Q: The target is the sulfur reduction protein DsrE from Chloroflexota, with this sequence: MESVLMLINSAPSSVNTQRAGQLARTLHEQGQAVSLFLLQDGVLAALKDEAALRDLPREIACYALSEDLTLRGFTPLKVREQVQVANYTRLVALFDQHTRVIGAL

The binder is a nanobody, numbered sequentially along its chain, and it starts as: EVQLVESGGGLVQPGGSLRLSCAASGRWDSIDFVGWFRQAPGKGRELVASIWMSDGSTYYPDSVEGRFTISRDNAKRMVYLQMNSLRAEDTAVYYCAALGGVSGPDYHLYWGQGTQVTVSS

The predicted pose of the binder on its target:
Amino acid sequence: MESVLMLINSAPSSVNTQRAGQLARTLHEQGQAVSLFLLQDGVLAALKDEAALRDLPREIACYALSEDLTLRGFTPLKVREQVQVANYTRLVALFDQHTRVIGAL
Amino acid sequence: EVQLVESGGGLVQPGGSLRLSCAASGRWDSIDFVGWFRQAPGKGRELVASIWMSDGSTYYPDSVEGRFTISRDNAKRMVYLQMNSLRAEDTAVYYCAALGGVSGPDYHLYWGQGTQVTVSS
Repeated sequence: MESVLMLINSAPSSVNTQRAGQLARTLHEQGQAVSLFLLQDGVLAALKDEAALRDLPREIACYALSEDLTLRGFTPLKVREQVQVANYTRLVALFDQHTRVIGAL
Repeated sequence: EVQLVESGGGLVQPGGSLRLSCAASGRWDSIDFVGWFRQAPGKGRELVASIWMSDGSTYYPDSVEGRFTISRDNAKRMVYLQMNSLRAEDTAVYYCAALGGVSGPDYHLYWGQGTQVTVSS
């Protein structure tokens, strides 16, 4: 069984972020475990007012890098309940927990 | 494939400075991110500096901000960590890590072997 960590560093309105969401759904429908990790401008998709990536299956775990949120002036209180705020230590652990890491970078 | 080799660690007195180097070999142009991590005995690894290669943006946790500076020299395939005003609590093994593309959409996190930094009187 394959587990995929998808790194998303593009703003929510970008084509890359839209394509990442489509790929995540497709991999999930094929029976793979999928996690999303939002970093750089990708963390903006984690915000409560942001519509991007909201319609994905609940089984797809979603993380946002706390360091990048802090750099952009956001606290964890601004992040959607469904998104886990995670630091670089957690990101490193997620690399070890997934059989494949792919970038929508 | 990327290989990372750290150097520049050593013994230094409190208040002193060290400059760590991370030499990359292999596919430098595929590296998107470099971070310096440290690990003290009995503790987990923590990030102390990072740089994104696309826009040069950097990050430092509060514990080292104002004292540590990450920089790069793309021509030499080097990333540096300048550590000033060193304290005993900075004692740790320091690792550089690089996030780089491998093939198609795939990415890998590469690690160096680490270099010891000891701050003591």

Where does it sit?

A: On a largely hydrophobic surface of helices, strands and loops. The binder's CDR3 loop forms backbone hydrogen bonds with target Val101 and Gly103, while its CDR1 and framework cover target Tyr88 and Val92. Its CDR2 reaches target Leu39, Gln40 and Glu67. All structures and effects on binding here are computed, not measured.

Q: Call the best design so far the template. Is the Phe33Pro, Ser50Glu, Tyr107Leu mutant predicted to outperform it at binding?

A: No, it underperforms badly and has no reliable pose. In the template, Phe33 lies against target Tyr88, Ser50 grazes that ring, and Tyr107 covers target Gly103 and Leu105. Removing an aromatic neighbour of target Tyr88 while adding a charge nearby may be costly.

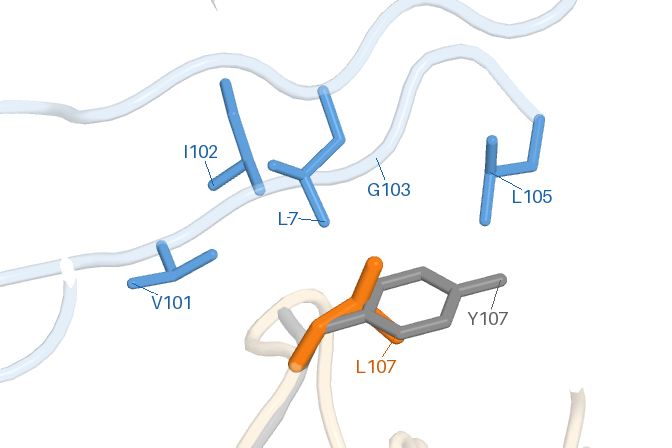
Tyr107Leu is overlaid on the earlier pose, with the old side chain gray, the new one orange, and target Leu7, Val101, Ile102, Gly103 and Leu105 blue. Only one of the repeated predictions is pictured each time, with dashes for its possible hydrogen bonds; the discussion ignores those that don't recur across predictions.

Q: Would Gly101Arg, Val102Thr and Tyr107Ile tighten or loosen the grip on the target?

A: Tighten it, by prediction, and this mutant becomes the template. Binder Ile107 keeps the backbone hydrogen bond to target Val101 and adds packing against target Leu7, Phe95 and Ile102, although binder Leu99 leaves target Leu7. A branched aliphatic side chain plausibly suits this hydrophobic patch. The other two positions make no lasting contact before or after, but could still contribute.

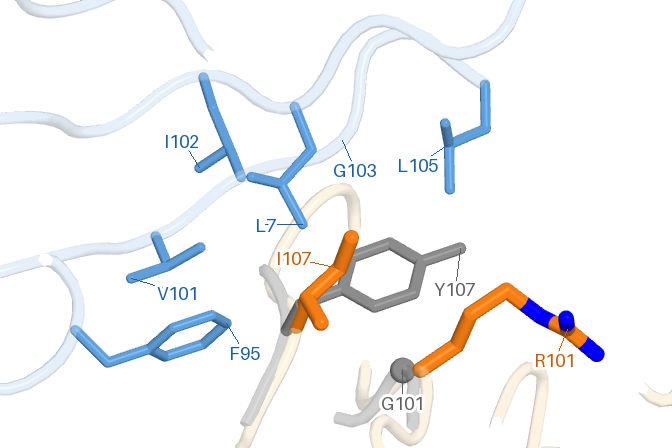
Tyr107Ile and Gly101Arg are shown with target Leu7, Phe95 and Ile102.

Q: Is the Phe33His, Tyr59Leu, Asp106Glu mutant a stronger binder than the template?

A: No, it is predicted to be weaker. Binder His33 adds a hydrogen bond to target Tyr88, and binder Leu59 still meets target Glu67. Binder Glu106 keeps the salt bridge to target Arg100 but no longer packs against it. The new bond may not repay the loss of two large aromatic side chains.

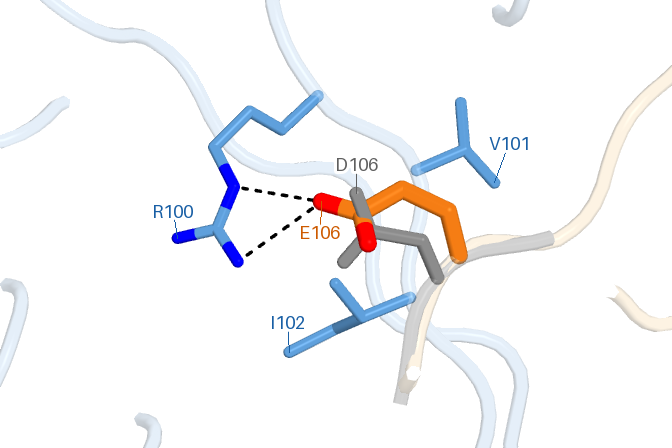
Asp106Glu is shown with target Arg100, Val101 and Ile102.

Q: Are Asp32Tyr, Ser54Asp and Tyr59Phe expected to enhance or reduce affinity?

A: They are expected to reduce it greatly. Binder Tyr32 gains contact with target Leu105, binder Asp54 brushes target Gln40, and binder Phe59 reaches target Leu71 as well as Glu67. These added contacts do not explain the decline.

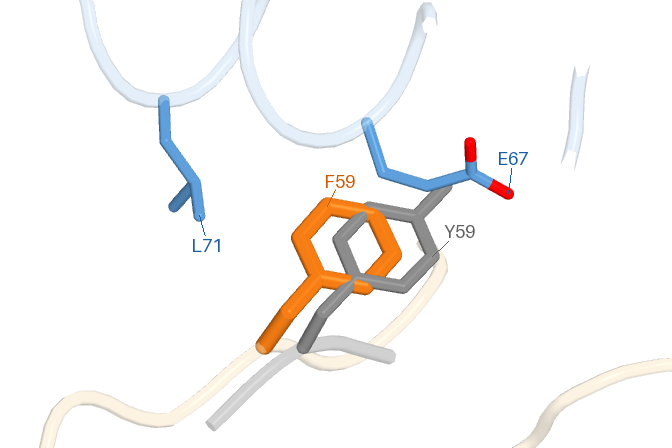
Tyr59Phe is shown with target Glu67 and Leu71.

Q: Does the Leu99Ile, Pro105Ile, His108Lys mutant outperform the template at binding?

A: Yes, it is predicted to, and all three mutations are carried forward. Their own contacts hardly change: Ile99 rests on target Phe95, Lys108 skims it, and Ile105 retains target Ile102 and the backbone bond to target Gly103. Elsewhere, binder Asp32 gains packing on target Leu105 and binder Ile107 on target Val101, while binder Asp106 keeps only its salt bridge to target Arg100. Replacing a rigid proline may let the loop settle better.

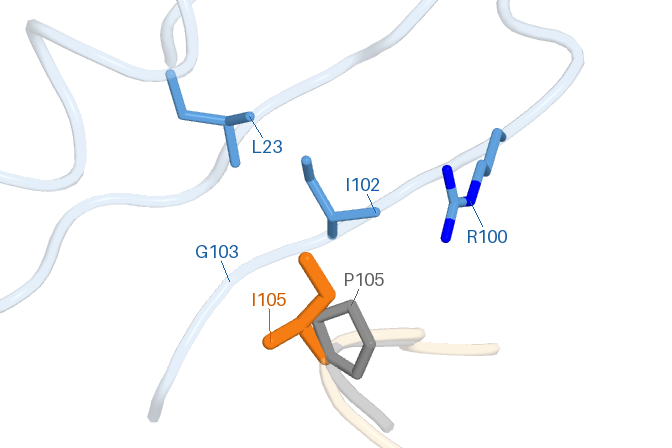
Pro105Ile is shown with target Leu23, Arg100, Ile102 and Gly103.

Q: Would Asp29Ser, Trp52Arg and Ile107Tyr tighten or loosen the grip?

A: Loosen it, in the model. Binder Arg52 gains a salt bridge to target Asp68 and still hydrogen-bonds to target Tyr88, but gives up the tryptophan's packing on target Leu39 and Gln40, probably a poor trade. Binder residues 107 and 32 both lose target Leu105, though binder Ile99 gains target Leu91. Binder position 29 stays off the interface.

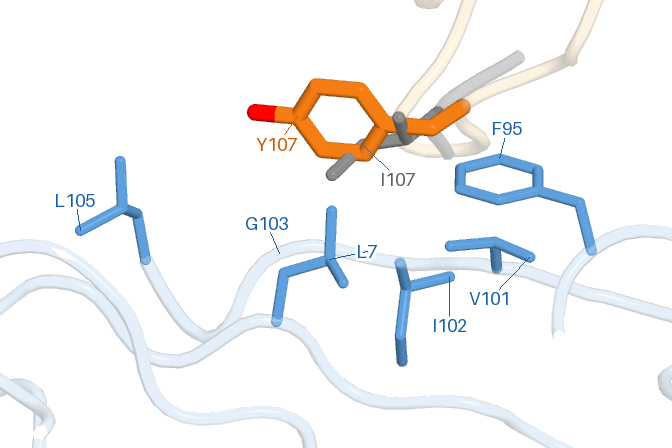
Ile107Tyr is shown with target Leu7, Phe95 and Leu105.

Q: Is the Ser54Glu, Ile99Phe, Arg101Ser mutant a stronger binder?

A: No, it is modelled as much weaker. Binder Phe99 adds target Leu91 to its contact with Phe95, while binder positions 54 and 101 lose their faint contacts. Target Gly103 loses both its backbone bond with binder Ile105 and its packing with binder Ile107, suggesting that the bulkier ring displaces CDR3.

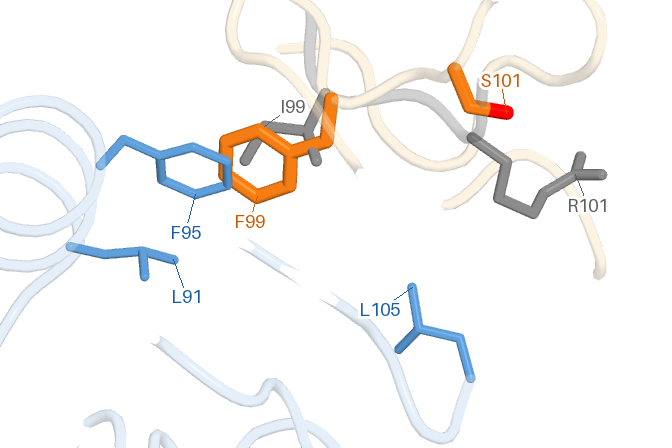
Ile99Phe and Arg101Ser are shown with target Leu91, Phe95 and Leu105.

Q: Should Ser50Ile, Asp106Val and Ile107Trp enhance or reduce affinity?

A: A large reduction is expected. Binder Ile50 packs more fully on target Tyr88, but the binder's uncharged Val106 cannot form the salt bridge to target Arg100. Binder Trp107 loses target Ile102, Gly103 and Leu105, perhaps because its broad ring cannot sit where isoleucine does.

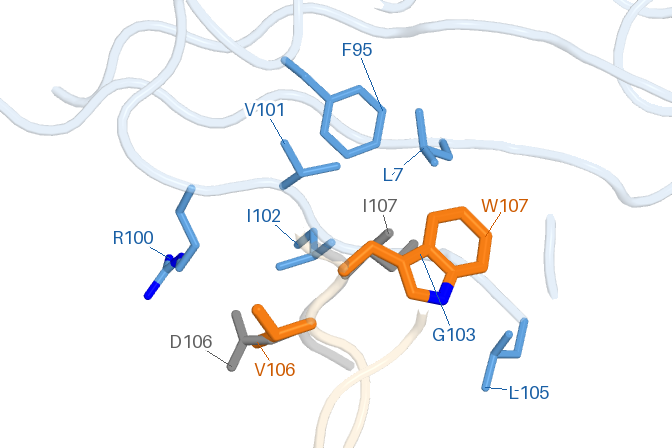
Ile107Trp and Asp106Val are shown with target Phe95, Arg100 and Ile102.

Q: Does the Trp52Asn, Asp106Glu, Ile107Leu mutant outperform the template?

A: No, its predicted binding falls far short. The salt bridge survives, but binder Asn52 only grazes target Gln40, abandoning target Leu39 and Tyr88. Binder Leu107 loses target Phe95 and Leu105. Since leucine and isoleucine are the same size, the position of the branch may matter here.

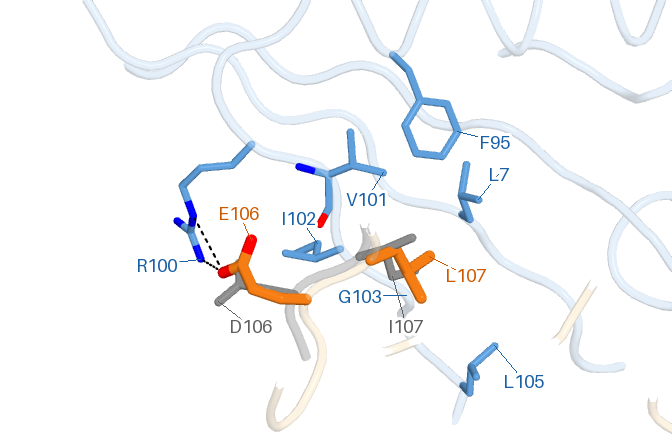
Ile107Leu and Asp106Glu are shown with target Phe95, Arg100 and Leu105.

Q: Would Ile105Thr, Asp106Gly and Ile107Val tighten or loosen the hold?

A: Loosen it, according to the prediction. Both backbone hydrogen bonds persist, and binder Thr105 still meets target Ile102. However, glycine removes the salt bridge, and the binder's shorter Val107 no longer reaches target Leu7, Gly103 or Leu105. Backbone pairing seems to need support from the side chains.

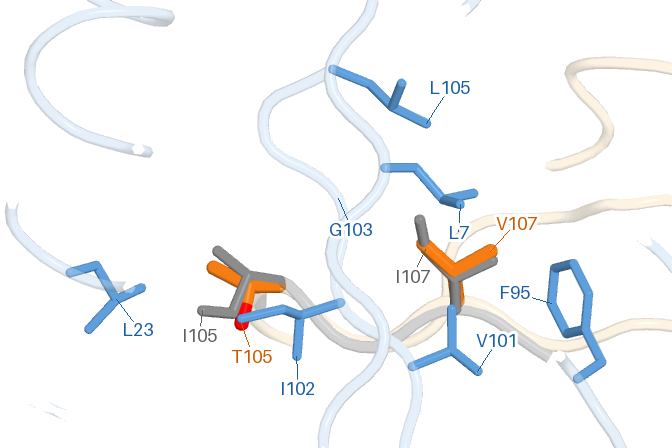
Ile107Val and Ile105Thr are shown with target Leu7, Ile102 and Gly103.

Q: Is the Phe33His, Ile99Thr, Ile107Trp mutant a stronger binder than the template?

A: No, it is computed to be far weaker, with a pose too uncertain to give contacts. The template's Phe33 covers target Tyr88, and both isoleucines touch target Phe95. Making two of these positions more polar and the third bulkier could disrupt that hydrophobic fit.

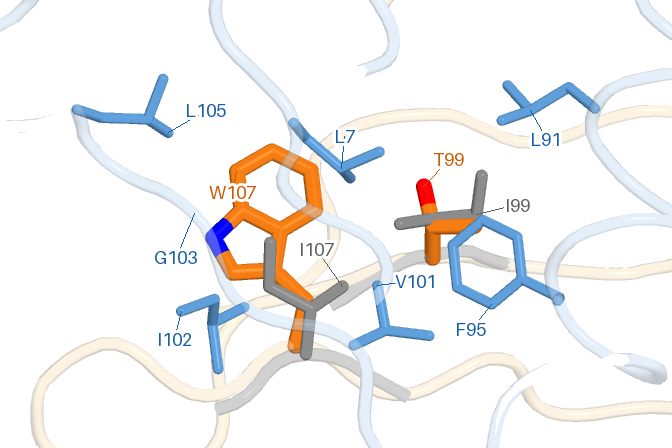
Ile107Trp and Ile99Thr are shown with target Leu7, Leu91 and Phe95.

Q: Are Asp32Asn, Phe33Tyr and Ile99Val expected to raise or lower affinity?

A: To lower it sharply, although each is conservative. They keep their respective target partners, Leu105, Tyr88 and Phe95. Binder Leu109 loses target Val92 while binder Tyr59 gains target Tyr88, shifts that do not readily explain so large an effect.

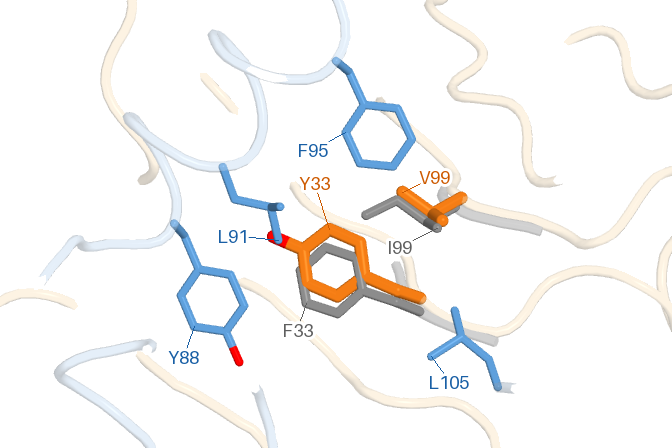
Ile99Val and Phe33Tyr are shown with target Tyr88 and Phe95.

Q: Does the Tyr59Met, Ile105Met, Leu109Tyr mutant outperform the template at binding?

A: No, it is predicted to underperform by a wide margin. Binder Met105 keeps its backbone bond, but its side chain moves from target Ile102 to target Leu23. Binder Met59 still touches target Glu67, and binder Tyr109 still covers target Val92 and Phe95. Leaving the target strand may hurt, but that change is not isolated.

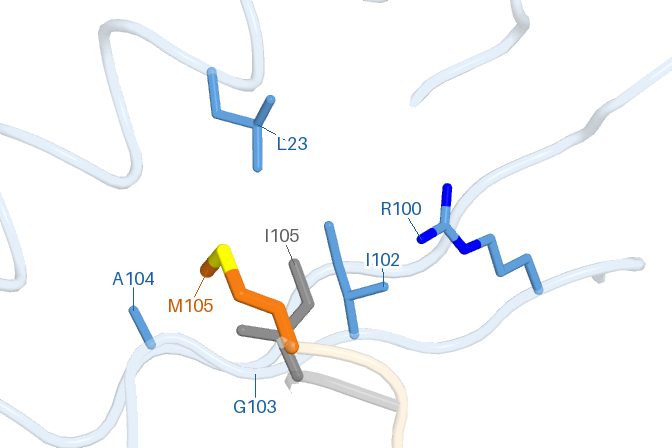
Ile105Met is shown with target Leu23, Ile102 and Gly103.

Q: Would Trp52Ser, Arg101Trp and Lys108Met tighten or loosen the grip?

A: Loosen it greatly in the model, leaving no dependable pose. The template's Arg101 and Lys108 only skim the target, whereas its Trp52 engages target Leu39, Gln40 and Tyr88. Serine is too small to span those residues, which makes it a plausible cause.

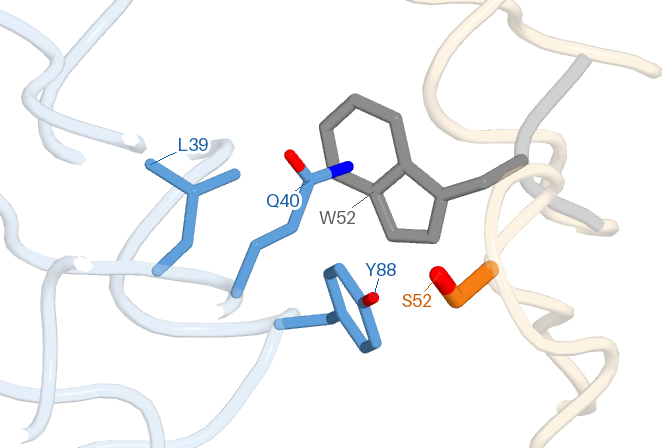
Trp52Ser is shown with target Leu39, Gln40 and Tyr88.

Q: Is the Phe33Tyr, Arg101Tyr, Leu109Ser mutant a stronger binder?

A: No, it is predicted to be much weaker, and its placement is uncertain. A small polar serine probably cannot replace binder Leu109 against target Val92 and Phe95. The tyrosines replace residues beside target Tyr88 and Leu105 and may add to the cost.

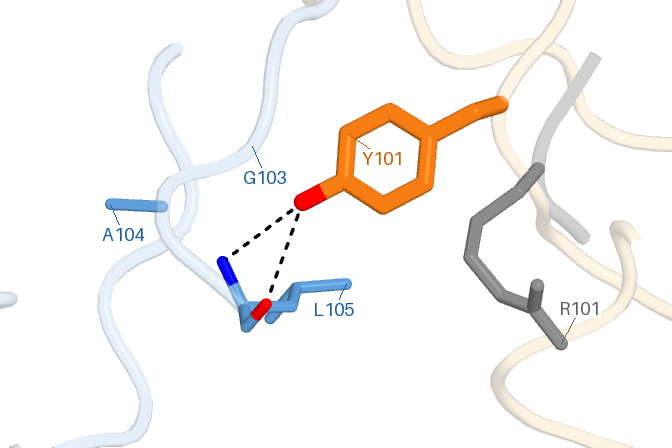
Arg101Tyr is shown with target Gly103, Ala104 and Leu105.

Q: Are Tyr59His, Ile105Leu and Asp106Asn expected to enhance or reduce affinity?

A: Neither: predicted binding is about the same, and the template stays. Binder His59 has less contact with target Glu67, while binder Leu105 preserves the isoleucine's contacts. Binder Asn106 replaces the salt bridge to target Arg100 with a hydrogen bond, so a neutral polar partner can apparently serve in this combination.

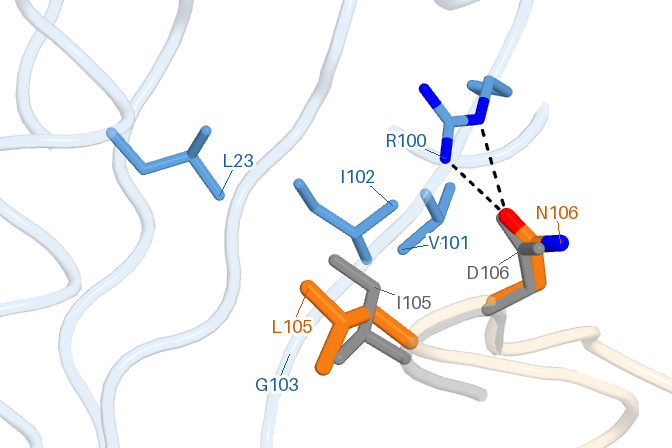
Ile105Leu and Asp106Asn are shown with target Arg100, Ile102 and Gly103.

Q: Does the Ser50Tyr, Ser54Ala, Ile105Leu mutant outperform the template?

A: No, its modelled binding is far poorer. Binder Tyr50 gains packing on target Tyr88 and a hydrogen bond to target Asp68, binder Ala54 loses a glancing contact with target Gln40, and binder Leu105 keeps the existing contacts. This leaves the decline unexplained, though crowding at binder position 50 is possible.

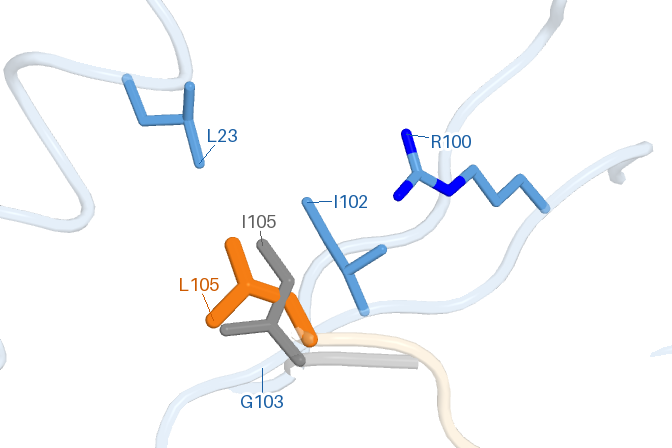
Ile105Leu is shown with target Leu23, Ile102 and Gly103.

Q: Would Trp52Phe, Arg101Lys and Asp106Asn tighten or loosen the hold?

A: Loosen it greatly, by prediction. Binder Phe52 packs on target Leu39, Gln40 and Tyr88, but lacks the ring nitrogen for a hydrogen bond to that tyrosine. Binder Asn106 only brushes target Arg100 this time, and binder Lys101 remains peripheral. Losing two polar links may outweigh a new hydrogen bond from binder Ser54 to target Gln40.

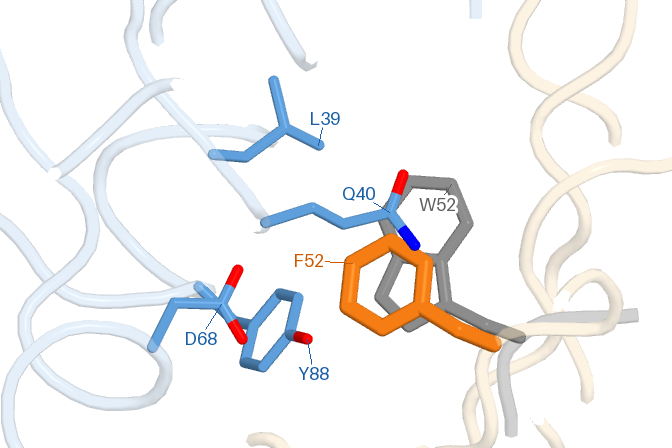
Trp52Phe is shown with target Leu39, Gln40, Asp68 and Tyr88.

Q: Is the Ser54Gly, Ile99Arg, Asp106Ser mutant a stronger binder than the template?

A: No, it is computed to be far weaker, and no trustworthy pose emerges. Arginine puts a charge where binder Ile99 meets the hydrophobic target Phe95, and serine removes the salt bridge to target Arg100. Either could hurt, as could a more flexible CDR2 beside target Gln40.

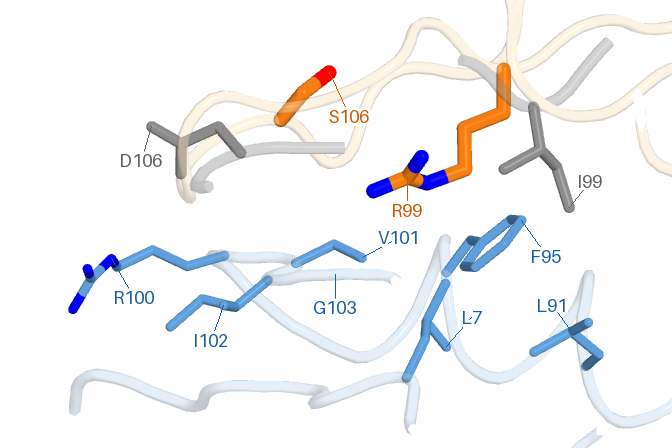
Ile99Arg and Asp106Ser are shown with target Leu91, Phe95 and Arg100.

Q: Which design comes out best overall?

A: The one carrying Leu99Ile, Gly101Arg, Val102Thr, Pro105Ile, Tyr107Ile and His108Lys, all in CDR3. It is predicted to bind far better than the starting nanobody, with a confidently modelled interface. Its sequence is: EVQLVESGGGLVQPGGSLRLSCAASGRWDSIDFVGWFRQAPGKGRELVASIWMSDGSTYYPDSVEGRFTISRDNAKRMVYLQMNSLRAEDTAVYYCAAIGRTSGIDIKLYWGQGTQVTVSS

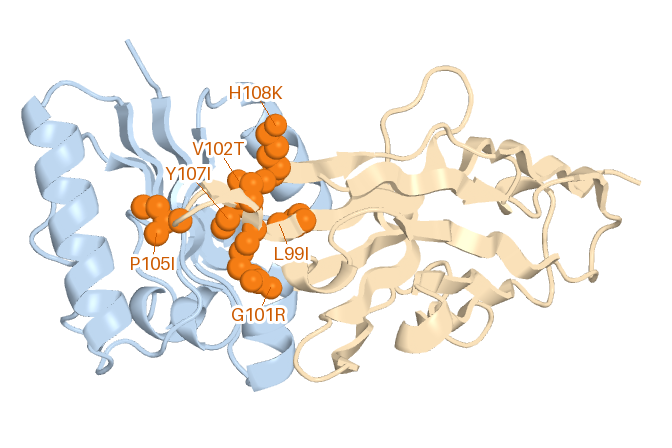
The final complex has the target in pale blue and the binder in pale orange, with side chains that differ from the start as orange spheres.

Q: What does this target want from a binder?

A: The predictions favor a CDR3 whose residues 105 and 107 pair through their backbones with target Gly103 and Val101, supported by branched hydrophobic side chains. Isoleucine at binder 107 makes the broadest contact, including target Leu7, Phe95 and Ile102. Binder 105 suits isoleucine or perhaps leucine, while binder Ile99 and Leu109 help cover target Phe95. Binder 106 appears to need a polar partner for target Arg100, with aspartate the safest choice.

Outside CDR3, they favor binder Trp52, which combines packing on target Leu39 and Gln40 with a hydrogen bond to target Tyr88, and binder Phe33 beside that same tyrosine. The binder's Asp32 and Tyr59 add packing, as do its framework residues Phe37, Leu47 and Trp111, which no mutant alters.

The predictions disfavor mutants that replace binder Trp52 or Phe33, enlarge binder Ser50, or put aromatic or polar side chains at binder 99, 107 or 109. Because the mutations come in groups, these preferences are inferences, and extra contacts alone do not ensure better predicted binding.